Scientist: How does the starting antibody Fv sit on its target, large ribosomal subunit protein bL21 from Wolbachia pipientis subsp. Culex pipiens?

Target sequence: MFAVIETGGKQYLVKKGSIIKVERLQAEEKEEVEINKVICVSNNGLSCSSNAVVKAEVLEQCRDKKIIIFKKKRRKNYRRKNGHRQYITVLRINEISLQK

Starting design: VH: QVQLVQSGAEVKKPGASVKVSCKAFGYNLIYSNTHWVRQAPGQGLEWVGWINNYYGTTNYAQKFQGRVTMTRDTSISTAYMELSRLRSDDTAVYYCARQRPLSERFDIWGQGTMVTVSS VL: DIQMTQSPSSVSASVGDRVTIACRASESIRNLLNWYQQRPGKAPQLLIYAASFLQSGVPSRFSGSGSGTDFTLTINSLQPEDFATYYCQQMDKLPVTFGGGTKLEIK

Modelled complex:
Amino acid sequence: MFAVIETGGKQYLVKKGSIIKVERLQAEEKEEVEINKVICVSNNGLSCSSNAVVKAEVLEQCRDKKIIIFKKKRRKNYRRKNGHRQYITVLRINEISLQK
Amino acid sequence: QVQLVQSGAEVKKPGASVKVSCKAFGYNLIYSNTHWVRQAPGQGLEWVGWINNYYGTTNYAQKFQGRVTMTRDTSISTAYMELSRLRSDDTAVYYCARQRPLSERFDIWGQGTMVTVSS
Amino acid sequence: DIQMTQSPSSVSASVGDRVTIACRASESIRNLLNWYQQRPGKAPQLLIYAASFLQSGVPSRFSGSGSGTDFTLTINSLQPEDFATYYCQQMDKLPVTFGGGTKLEIK
């Protein structure tokens, strides 16, 4: 069984046991969160009308991706490379619950 | 165990301000959003706005924009709603409610704070 | 803003009856519809979330159904404590909006 969930304006294809990296959530590590924004569920076929919720556990709050930003200061007439990492929450999907 | 406890009833004159507190017990406030909902006597529920308690960012219903300020003090696990330039039609019970991350529901409500605005 | 239309505005019923309360959204809210119960003089309490999921501790005589724009709350075999006002609420889009409420009274 698979579900497509939505968080942070992005969509994720998940199943029980999936580990995903999402935009930072205001959640404590080891906290269980319940995701209500479920777009689609696949259980022997795709159904976008199935009512589902997804339970996940917060594994880690961290920084993952480094983005290089080129900065030019005209008054000083130089270029500088700066790294920028995005803050993320690592989730493990524990359960996909369907309603009849 | 897990609960939201609000400050006591207030009586105000038109043009004054009121600040209602909402203290969280049994969990850390910063891991939630706080919503504020009001109910005029004999009327339904009206959403006022919410605050992200971790970042301090807010979103207010357009009707209250410019008159409401939502804040929090994470050191004492307390959220606040301040409403200024009060009018008689602001008379209502004001509730705080908890939303957990990614949960699109209010699972815990405060007991309510009656705010009466009378001349 | 998404308008939530609740019907009926009041219902008279007896203990043991089945009651159905309707809620309609002005545009699709997917399954992001909640039901709350409010007893006189008390704060609202969550009954149903995501259209049909029962909140922990809520009796199984409560059930919800629907998706998109049309939703129902059903109470099977009414008990004395069920006489209250019921509100639907959408949380698909800001601002959060509620239905006008349905007052359930003893006949």
């Amino acid at each position: 069984m698979f579900a497509v969930i939505e968080t942070g304006g992005k969509q994720y294809l998940v199943k029980k046991g999936s580990i995903i990296k999402v935009e930072r959530l205001q959640a404590e590590e080891k906290e269980e969160v319940e995701i209500n924004k479920v777009i689609c569920v696949s259980n022997n076929g795709l159904s976008c009308s199935s009512n589902a919720v997804v339970k996940a556990e917060v594994l880690e709050q961290c920084r993952d991706k480094k983005i290089i930003i080129f900065k030019k200061k005209r008054r000083k007439n130089y270029r500088r490379k700066n790294g920028h990492r995005q803050y993320i929450t690592v989730l493990r999907i524990n359960e996909i619950s369907l309603q009849k | 165990q897990v609960q939201l406890v609000q400050s006591g009833a207030e009586v105000k004159k038109p043009g004054a301000s009121v600040k209602v507190s909402c203290k969280a017990f049994g969990y850390n406030l910063i891991y939630s959003n706080t919503h504020w909902v009001r109910q005029a006597p004999g009327q339904g529920l009206e959403w006022v706005g919410w605050i992200n308690n971790y970042y301090g960012t807010t979103n207010y219903a357009q009707k209250f924009q410019g008159r409401v300020t939502m804040t929090r003090d994470t050191s004492i696990s307390t959220a606040y709603m301040e409403l200024s330039r009060l009018r008689s039609d602001d008379t209502a019970v004001y509730y705080c409610a908890r939303q957990r991350p990614l949960s699109e529901r209010f699972d815990i409500w405060g007991q309510g704070t009656m705010v009466t605005v009378s001349s | 803003d998404i308008q939530m239309t609740q019907s009926p505005s009041s219902v008279s019923a007896s203990v043991g009856d089945r009651v159905t309360i309707a809620c309609r959204a002005s545009e699709s809210i997917r399954n992001l519809l909640n039901w709350y119960q409010q007893r006189p003089g008390k704060a609202p309490q969550l009954l149903i979330y995501a259209a049909s999921f029962l909140q922990s501790g809520v009796p199984s005589r409560f059930s919800g159904s629907g998706s998109g724009t049309d939703f129902t709350l059903t109470i099977n075999s009414l008990q004395p404590e069920d006489f209250a006002t019921y509100y639907c609420q959408q949380m698909d889009k800001l601002p959060v909006t509620f239905g006008g409420g349905t007052k359930l009274e003893i006949k």

Colleague: The structures and binding effects are all predictions from computer-generated interfaces, not measurements. Numbering runs sequentially along each chain, with HC for heavy and LC for light.

CDR-H3 lies along the target stretch from E31 to K37, where HC L102 makes a backbone-to-backbone hydrogen bond with target N36. CDR-H1 and CDR-H2 meet the target loop from R24 to E28. LC R30 forms a salt bridge with target E6, while CDR-L2 covers target N51, V53 and Q99.

Scientist: That is our baseline until a round improves on it. Is binding impaired by HC N33S in CDR-H1?

Colleague: No, it's predicted to be preserved. Serine hydrogen-bonds to target Q26 as asparagine does, so either small polar residue seems to serve. The baseline stays.

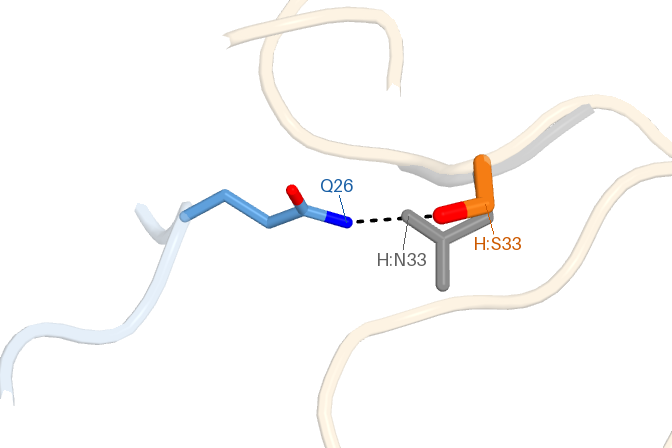
HC N33S near target Q26, with the old side chain gray, the new one orange and the target blue. Here and below, any dashes link polar atoms that lie close in one sampled model; the text follows the consensus of the predictions, so the two can differ.

Scientist: Do HC L102M in CDR-H3 and LC L32Y in CDR-L1 together do anything to binding?

Colleague: Yes, they greatly weaken predicted binding. HC L102 rests against target L25 and I35, and LC L32 against target N36 and K37. The variant has no reliable bound structure. Longer or bulkier side chains may fit poorly, but neither swap can be blamed individually.

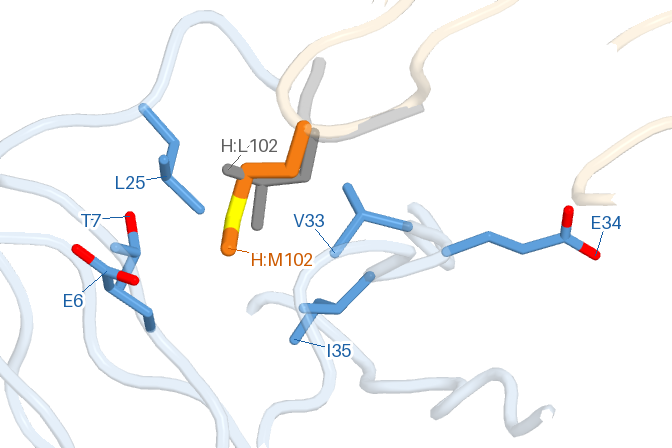
HC L102M with target E6, T7, L25, V33, E34 and I35.

Scientist: Any binding benefit from HC R105L in CDR-H3?

Colleague: None. It's a large predicted liability. Arginine forms a salt bridge with target E34 and a hydrogen bond with target N36. Leucine's side chain can do neither, which may be why the antibody's placement becomes uncertain.

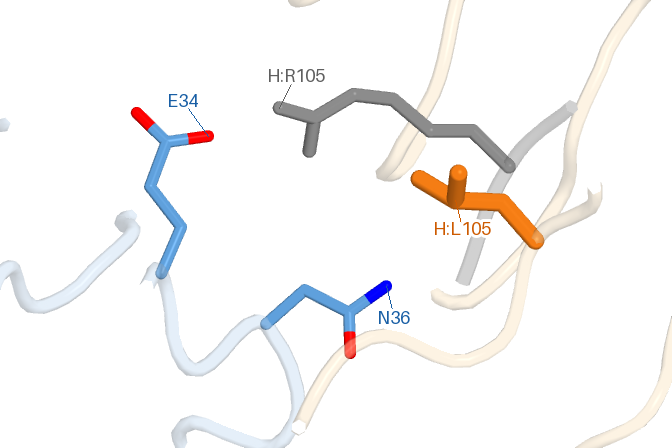
HC R105L with target E34 and N36.

Scientist: Is the antibody a worse binder than the baseline after HC R100Y in CDR-H3?

Colleague: Yes, it's predicted to bind far worse. Arginine pairs with the charge of target E31 and hydrogen-bonds to the backbone of target E32. No convincing complex emerges with tyrosine, suggesting that this acidic patch favors a positive partner.

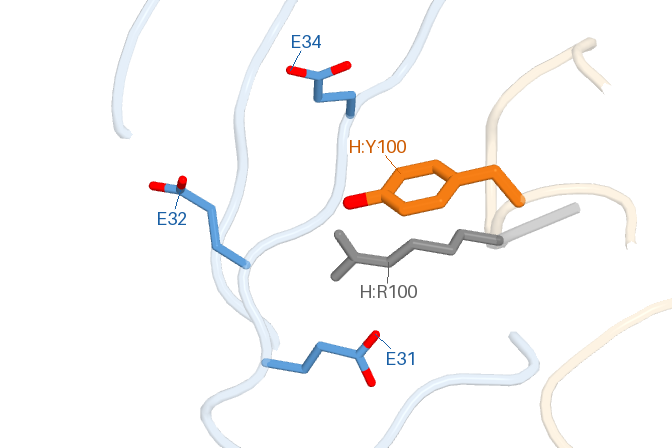
HC R100Y with target E31, E32 and E34.

Scientist: With HC N52T in CDR-H2 and HC E104S in CDR-H3, is binding increased, decreased or unchanged?

Colleague: Sharply decreased, in the prediction. HC N52 hydrogen-bonds to target Q26, while HC E104 lies against target N36 and K37 and bonds to that asparagine through its own backbone. The shorter replacements leave no dependable structure, and their effects can't be separated.

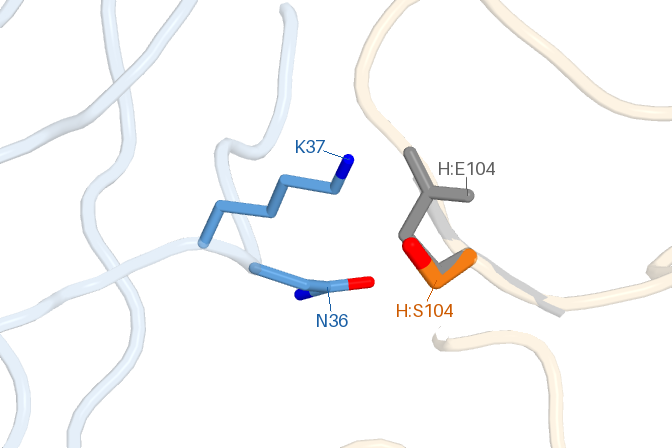
HC E104S with target N36 and K37.

Scientist: Is binding impaired by HC R105S together with LC S52R in CDR-L2?

Colleague: Yes, predicted binding is severely impaired. HC R105 engages target E34 and N36, and LC S52 hydrogen-bonds to target N51 and, through its backbone, target Q99. Serine might be too short at the first site, or arginine too large at the second, but the new arrangement is too uncertain to tell.

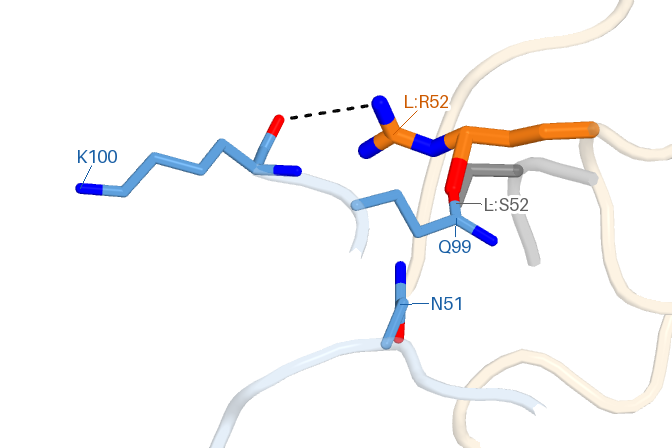
LC S52R with target N51, Q99 and K100.

Scientist: Does HC E104Y do anything to binding?

Colleague: Not really, it's predicted to be neutral. Tyrosine keeps the backbone hydrogen bond to target N36 and the packing against target N36 and K37, so a negative charge seems unnecessary here. HC L102 gains contact with target T7, while HC P101 loses target A27. The starting design remains the baseline.

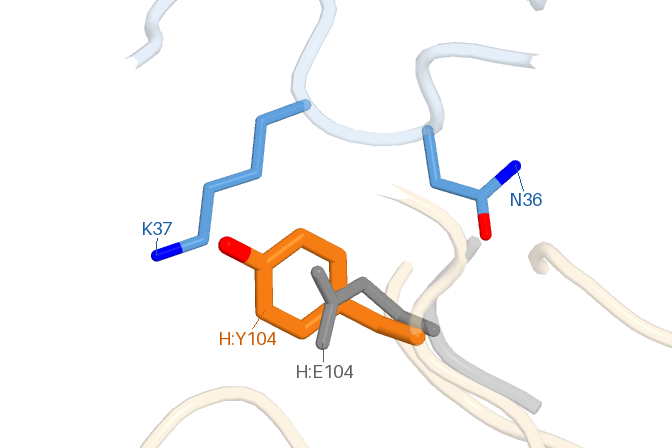
HC E104Y with target N36 and K37.

Scientist: Any binding benefit from HC S32D in CDR-H1?

Colleague: None. It's a predicted liability. Serine only grazes target Q26, and aspartate gains a backbone hydrogen bond to it. However, HC R100 loses its bond to the target E32 backbone, and HC P101 comes off target A27. Those losses may outweigh the local gain.

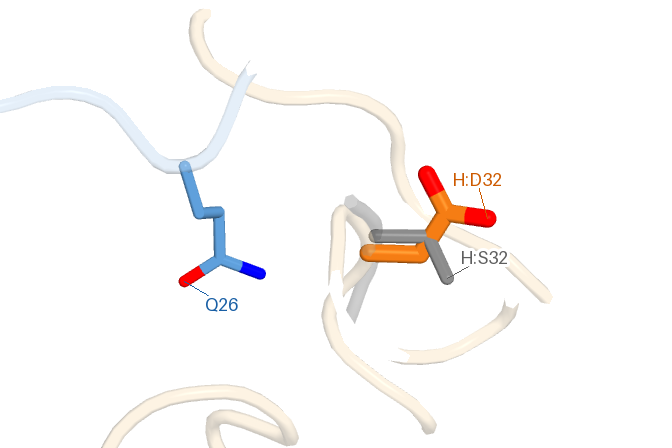
HC S32D with target Q26.

Scientist: Is the antibody a worse binder than the baseline after HC Y54R in CDR-H2?

Colleague: No, it's predicted to bind better. Tyrosine hydrogen-bonds to target R24. Arginine instead bonds to the backbone of target Q26 and A27 and lies against that glutamine, while HC Y55 settles onto target R24 and Q26. Arginine's reach and hydrogen-bond donors probably suit the loop's exposed carbonyls. This becomes the baseline.

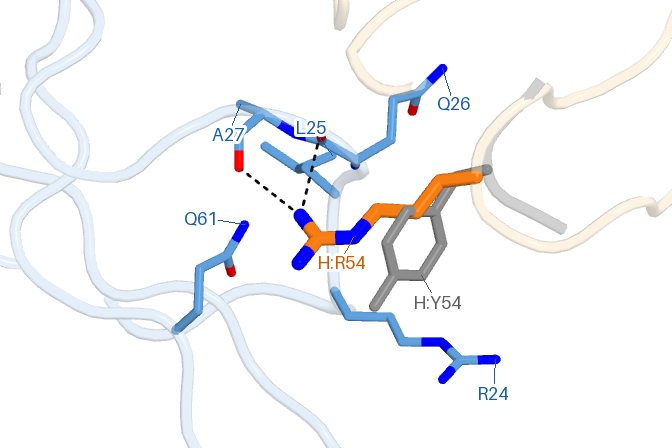
HC Y54R with target R24, L25, Q26, A27 and Q61.

Scientist: Classify binding after HC E104Y plus HC R105N: increased, decreased or unchanged?

Colleague: Essentially unchanged, as computed. HC Y104 keeps the backbone bond to target N36, though it now packs only against target K37. HC N105 gives up the salt bridge with target E34 but still hydrogen-bonds to target N36. Elsewhere, new bonds from HC I30 to target Q26 and HC Y55 to target R24 may offset contacts that HC R54 and Y55 lose with target Q26. The pair isn't kept.

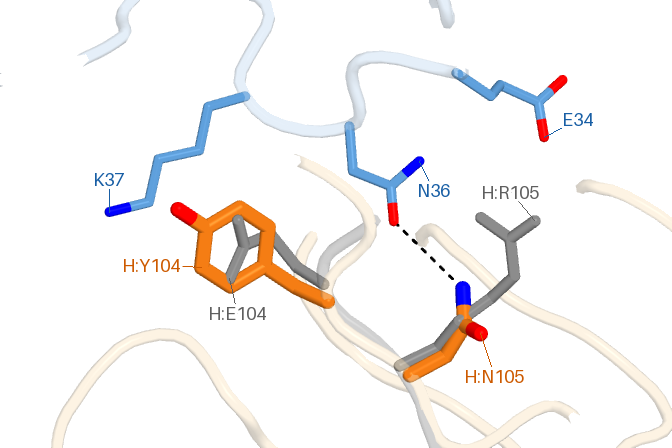
HC E104Y and HC R105N with target E34, N36 and K37.

Scientist: Is binding impaired by HC Y55T in CDR-H2?

Colleague: Yes, modelled binding is impaired. The ring covers target R24 and Q26, whereas threonine makes no lasting contact. HC R54 also loses its bond to the target Q26 backbone and sits near target R24, a like charge. HC I30 and Y31 pick up contacts with target Q26, apparently too little to compensate.

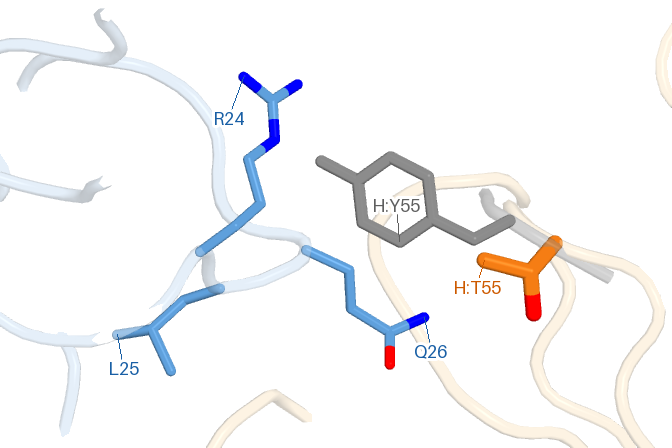
HC Y55T with target R24, L25 and Q26.

Scientist: Do HC S103A and HC R105N, both in CDR-H3, do anything to binding?

Colleague: Yes, they strengthen predicted binding. Serine's hydrogen bond to the target E34 backbone goes, and alanine merely brushes target E34 and N36. Asparagine keeps the bond to target N36 without the salt bridge to target E34. These contacts don't explain the gain, and neither swap earns the credit alone. Both enter the baseline.

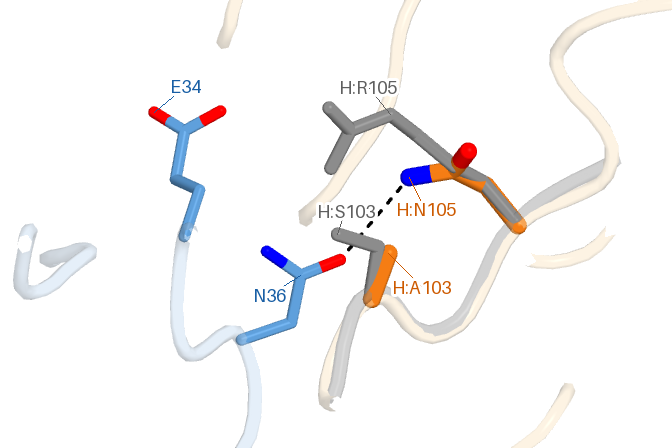
HC R105N and HC S103A with target E34 and N36.

Scientist: Any binding benefit from HC E104K?

Colleague: None. It's a major predicted liability. Glutamate lies against target N36 and K37, but the lysine variant can't be placed reliably. Since uncharged tyrosine is tolerated in earlier rounds, repulsion from target K37 is a likelier cause than the missing negative charge.

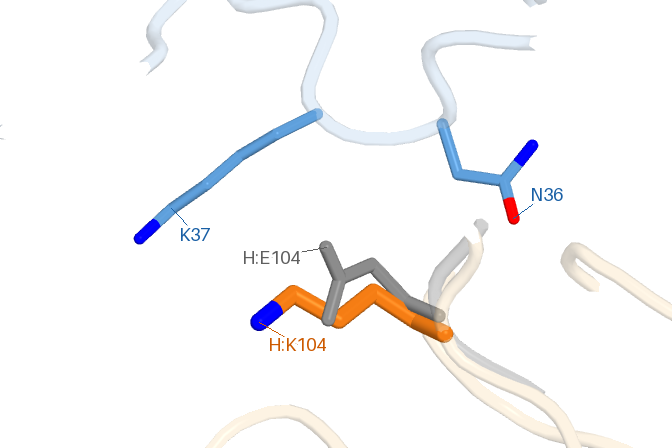
HC E104K with target N36 and K37.

Scientist: Is the antibody a worse binder than the baseline after the framework swap LC Y49I?

Colleague: Yes, it's expected to bind worse. Tyrosine both rests on target E34 and hydrogen-bonds to it. Isoleucine, shorter and lacking a hydroxyl, hardly reaches target E34 or N36. The HC shifts too: HC R54 loses its bonds to the target backbone and HC Y55 leaves target Q26, although HC I30, S32 and N52 gain bonds to that glutamine.

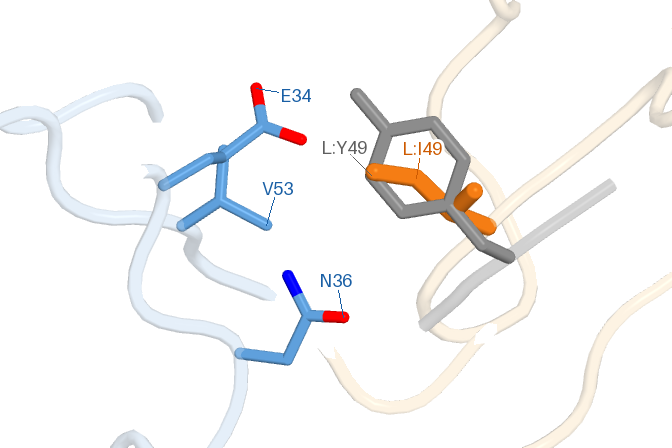
LC Y49I with target E34, N36 and V53.

Scientist: Is binding increased, decreased or unchanged by HC A103L?

Colleague: Greatly decreased, by prediction. Alanine only skims target E34 and N36, and leucine yields no trustworthy complex. With serine and alanine both accommodated, the likely problem is size. A light contact need not mean spare room.

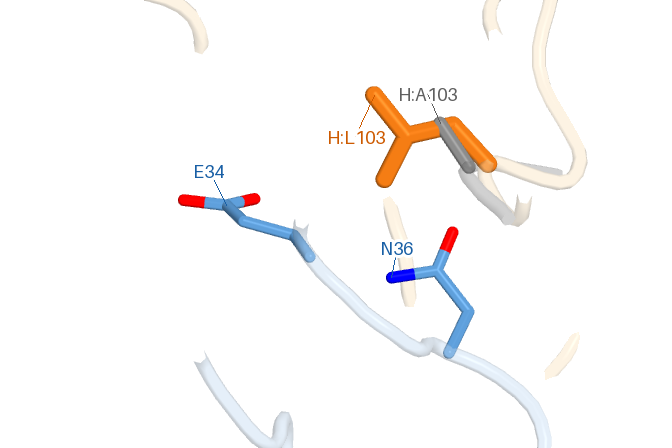
HC A103L with target E34 and N36.

Scientist: Is binding impaired by HC Q99N with HC E104Y, both in CDR-H3?

Colleague: Yes, predicted binding is heavily impaired. HC position 99 has no stable target contact before or after. HC Y104 retains the packing against target N36 and K37 but lacks the backbone bond to target N36. HC R54 loses its bonds to the target backbone and HC Y55 leaves target Q26, while HC Y31, S32 and N52 gain contacts there. HC Q99N might reshape CDR-H3, but no round isolates it.

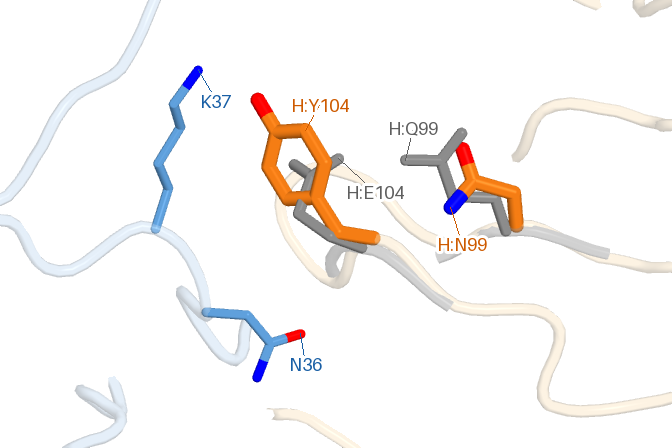
HC E104Y and HC Q99N with target N36 and K37.

Scientist: Does LC A50V in CDR-L2 do anything to binding?

Colleague: Yes, it strengthens modelled binding. In the current baseline, alanine makes only glancing contact with target N51 and V53. Valine nestles against target N36 and V53, and its backbone hydrogen-bonds to target N51, so the extra methyl groups probably fill a small gap. HC S32 and N52 also gain bonds to target Q26. The swap joins the baseline.

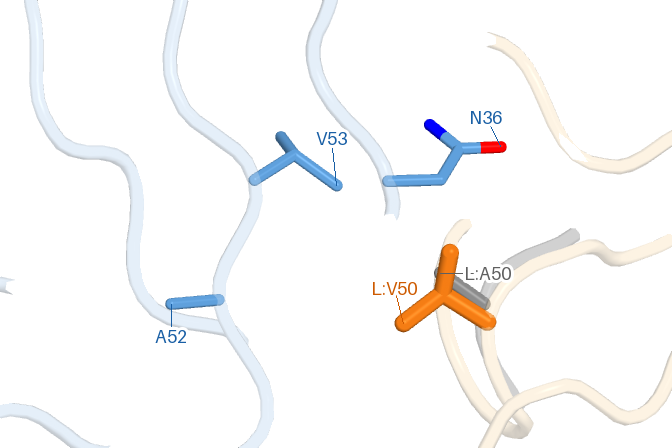
LC A50V with target N36, A52 and V53.

Scientist: Any binding benefit from HC Y31K in CDR-H1 with LC S52N?

Colleague: None. The pair is a predicted liability. Tyrosine lies against target A27 and E28, whereas lysine contacts target E28 and forms a salt bridge with target E31. LC N52 keeps serine's contacts and adds packing against target N51. But HC R54 loses its bonds to the backbone of target Q26 and A27, and HC Y55 leaves target Q26. That may cost more than the salt bridge earns, though which swap causes it is unclear.

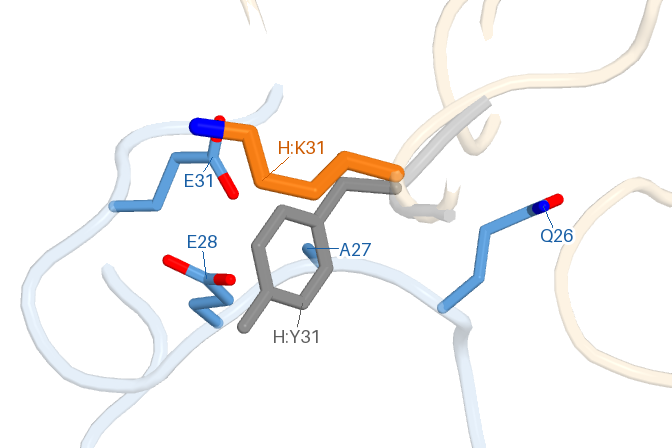
HC Y31K with target Q26, A27, E28 and E31.

Scientist: Which design comes out best overall?

Colleague: The one carrying HC Y54R, HC S103A, HC R105N and LC A50V. It is predicted to bind far better than the start, with a confidently modelled interface.

Final design: VH: QVQLVQSGAEVKKPGASVKVSCKAFGYNLIYSNTHWVRQAPGQGLEWVGWINNRYGTTNYAQKFQGRVTMTRDTSISTAYMELSRLRSDDTAVYYCARQRPLAENFDIWGQGTMVTVSS VL: DIQMTQSPSSVSASVGDRVTIACRASESIRNLLNWYQQRPGKAPQLLIYVASFLQSGVPSRFSGSGSGTDFTLTINSLQPEDFATYYCQQMDKLPVTFGGGTKLEIK

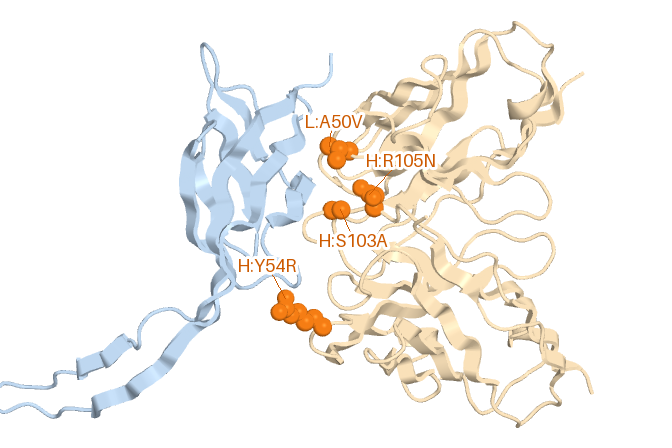
The whole final complex, with the target pale blue, the binder pale orange and side chains that differ from the start as orange spheres.

Scientist: So what does this target want from a binder?

Colleague: The predictions favor a close hold on the loop around target Q26, with HC R54 donating hydrogen bonds to its backbone, an aromatic ring at HC 55 and small polar residues at HC 33 and 52.

In CDR-H3, they favor arginine at HC 100 facing target E31, hydrophobic packing from HC L102 and a small residue at HC 103. Target N36 is a hub, bonded by the backbones of HC 102 and 104 and by a polar side chain at HC 105, where asparagine serves without a salt bridge.

On the LC, they favor Y49 against target E34 and a compact hydrophobe, valine, at position 50. LC R30 and F53 also contact the target, but no round tests them.

They argue against lysine at HC 104 beside target K37, bulk at HC 103, leucine at HC 105 and aspartate at HC 32. A new contact is best judged by what it displaces, since several designs with weaker predicted binding gain a bond while loosening the grip of HC R54 and Y55.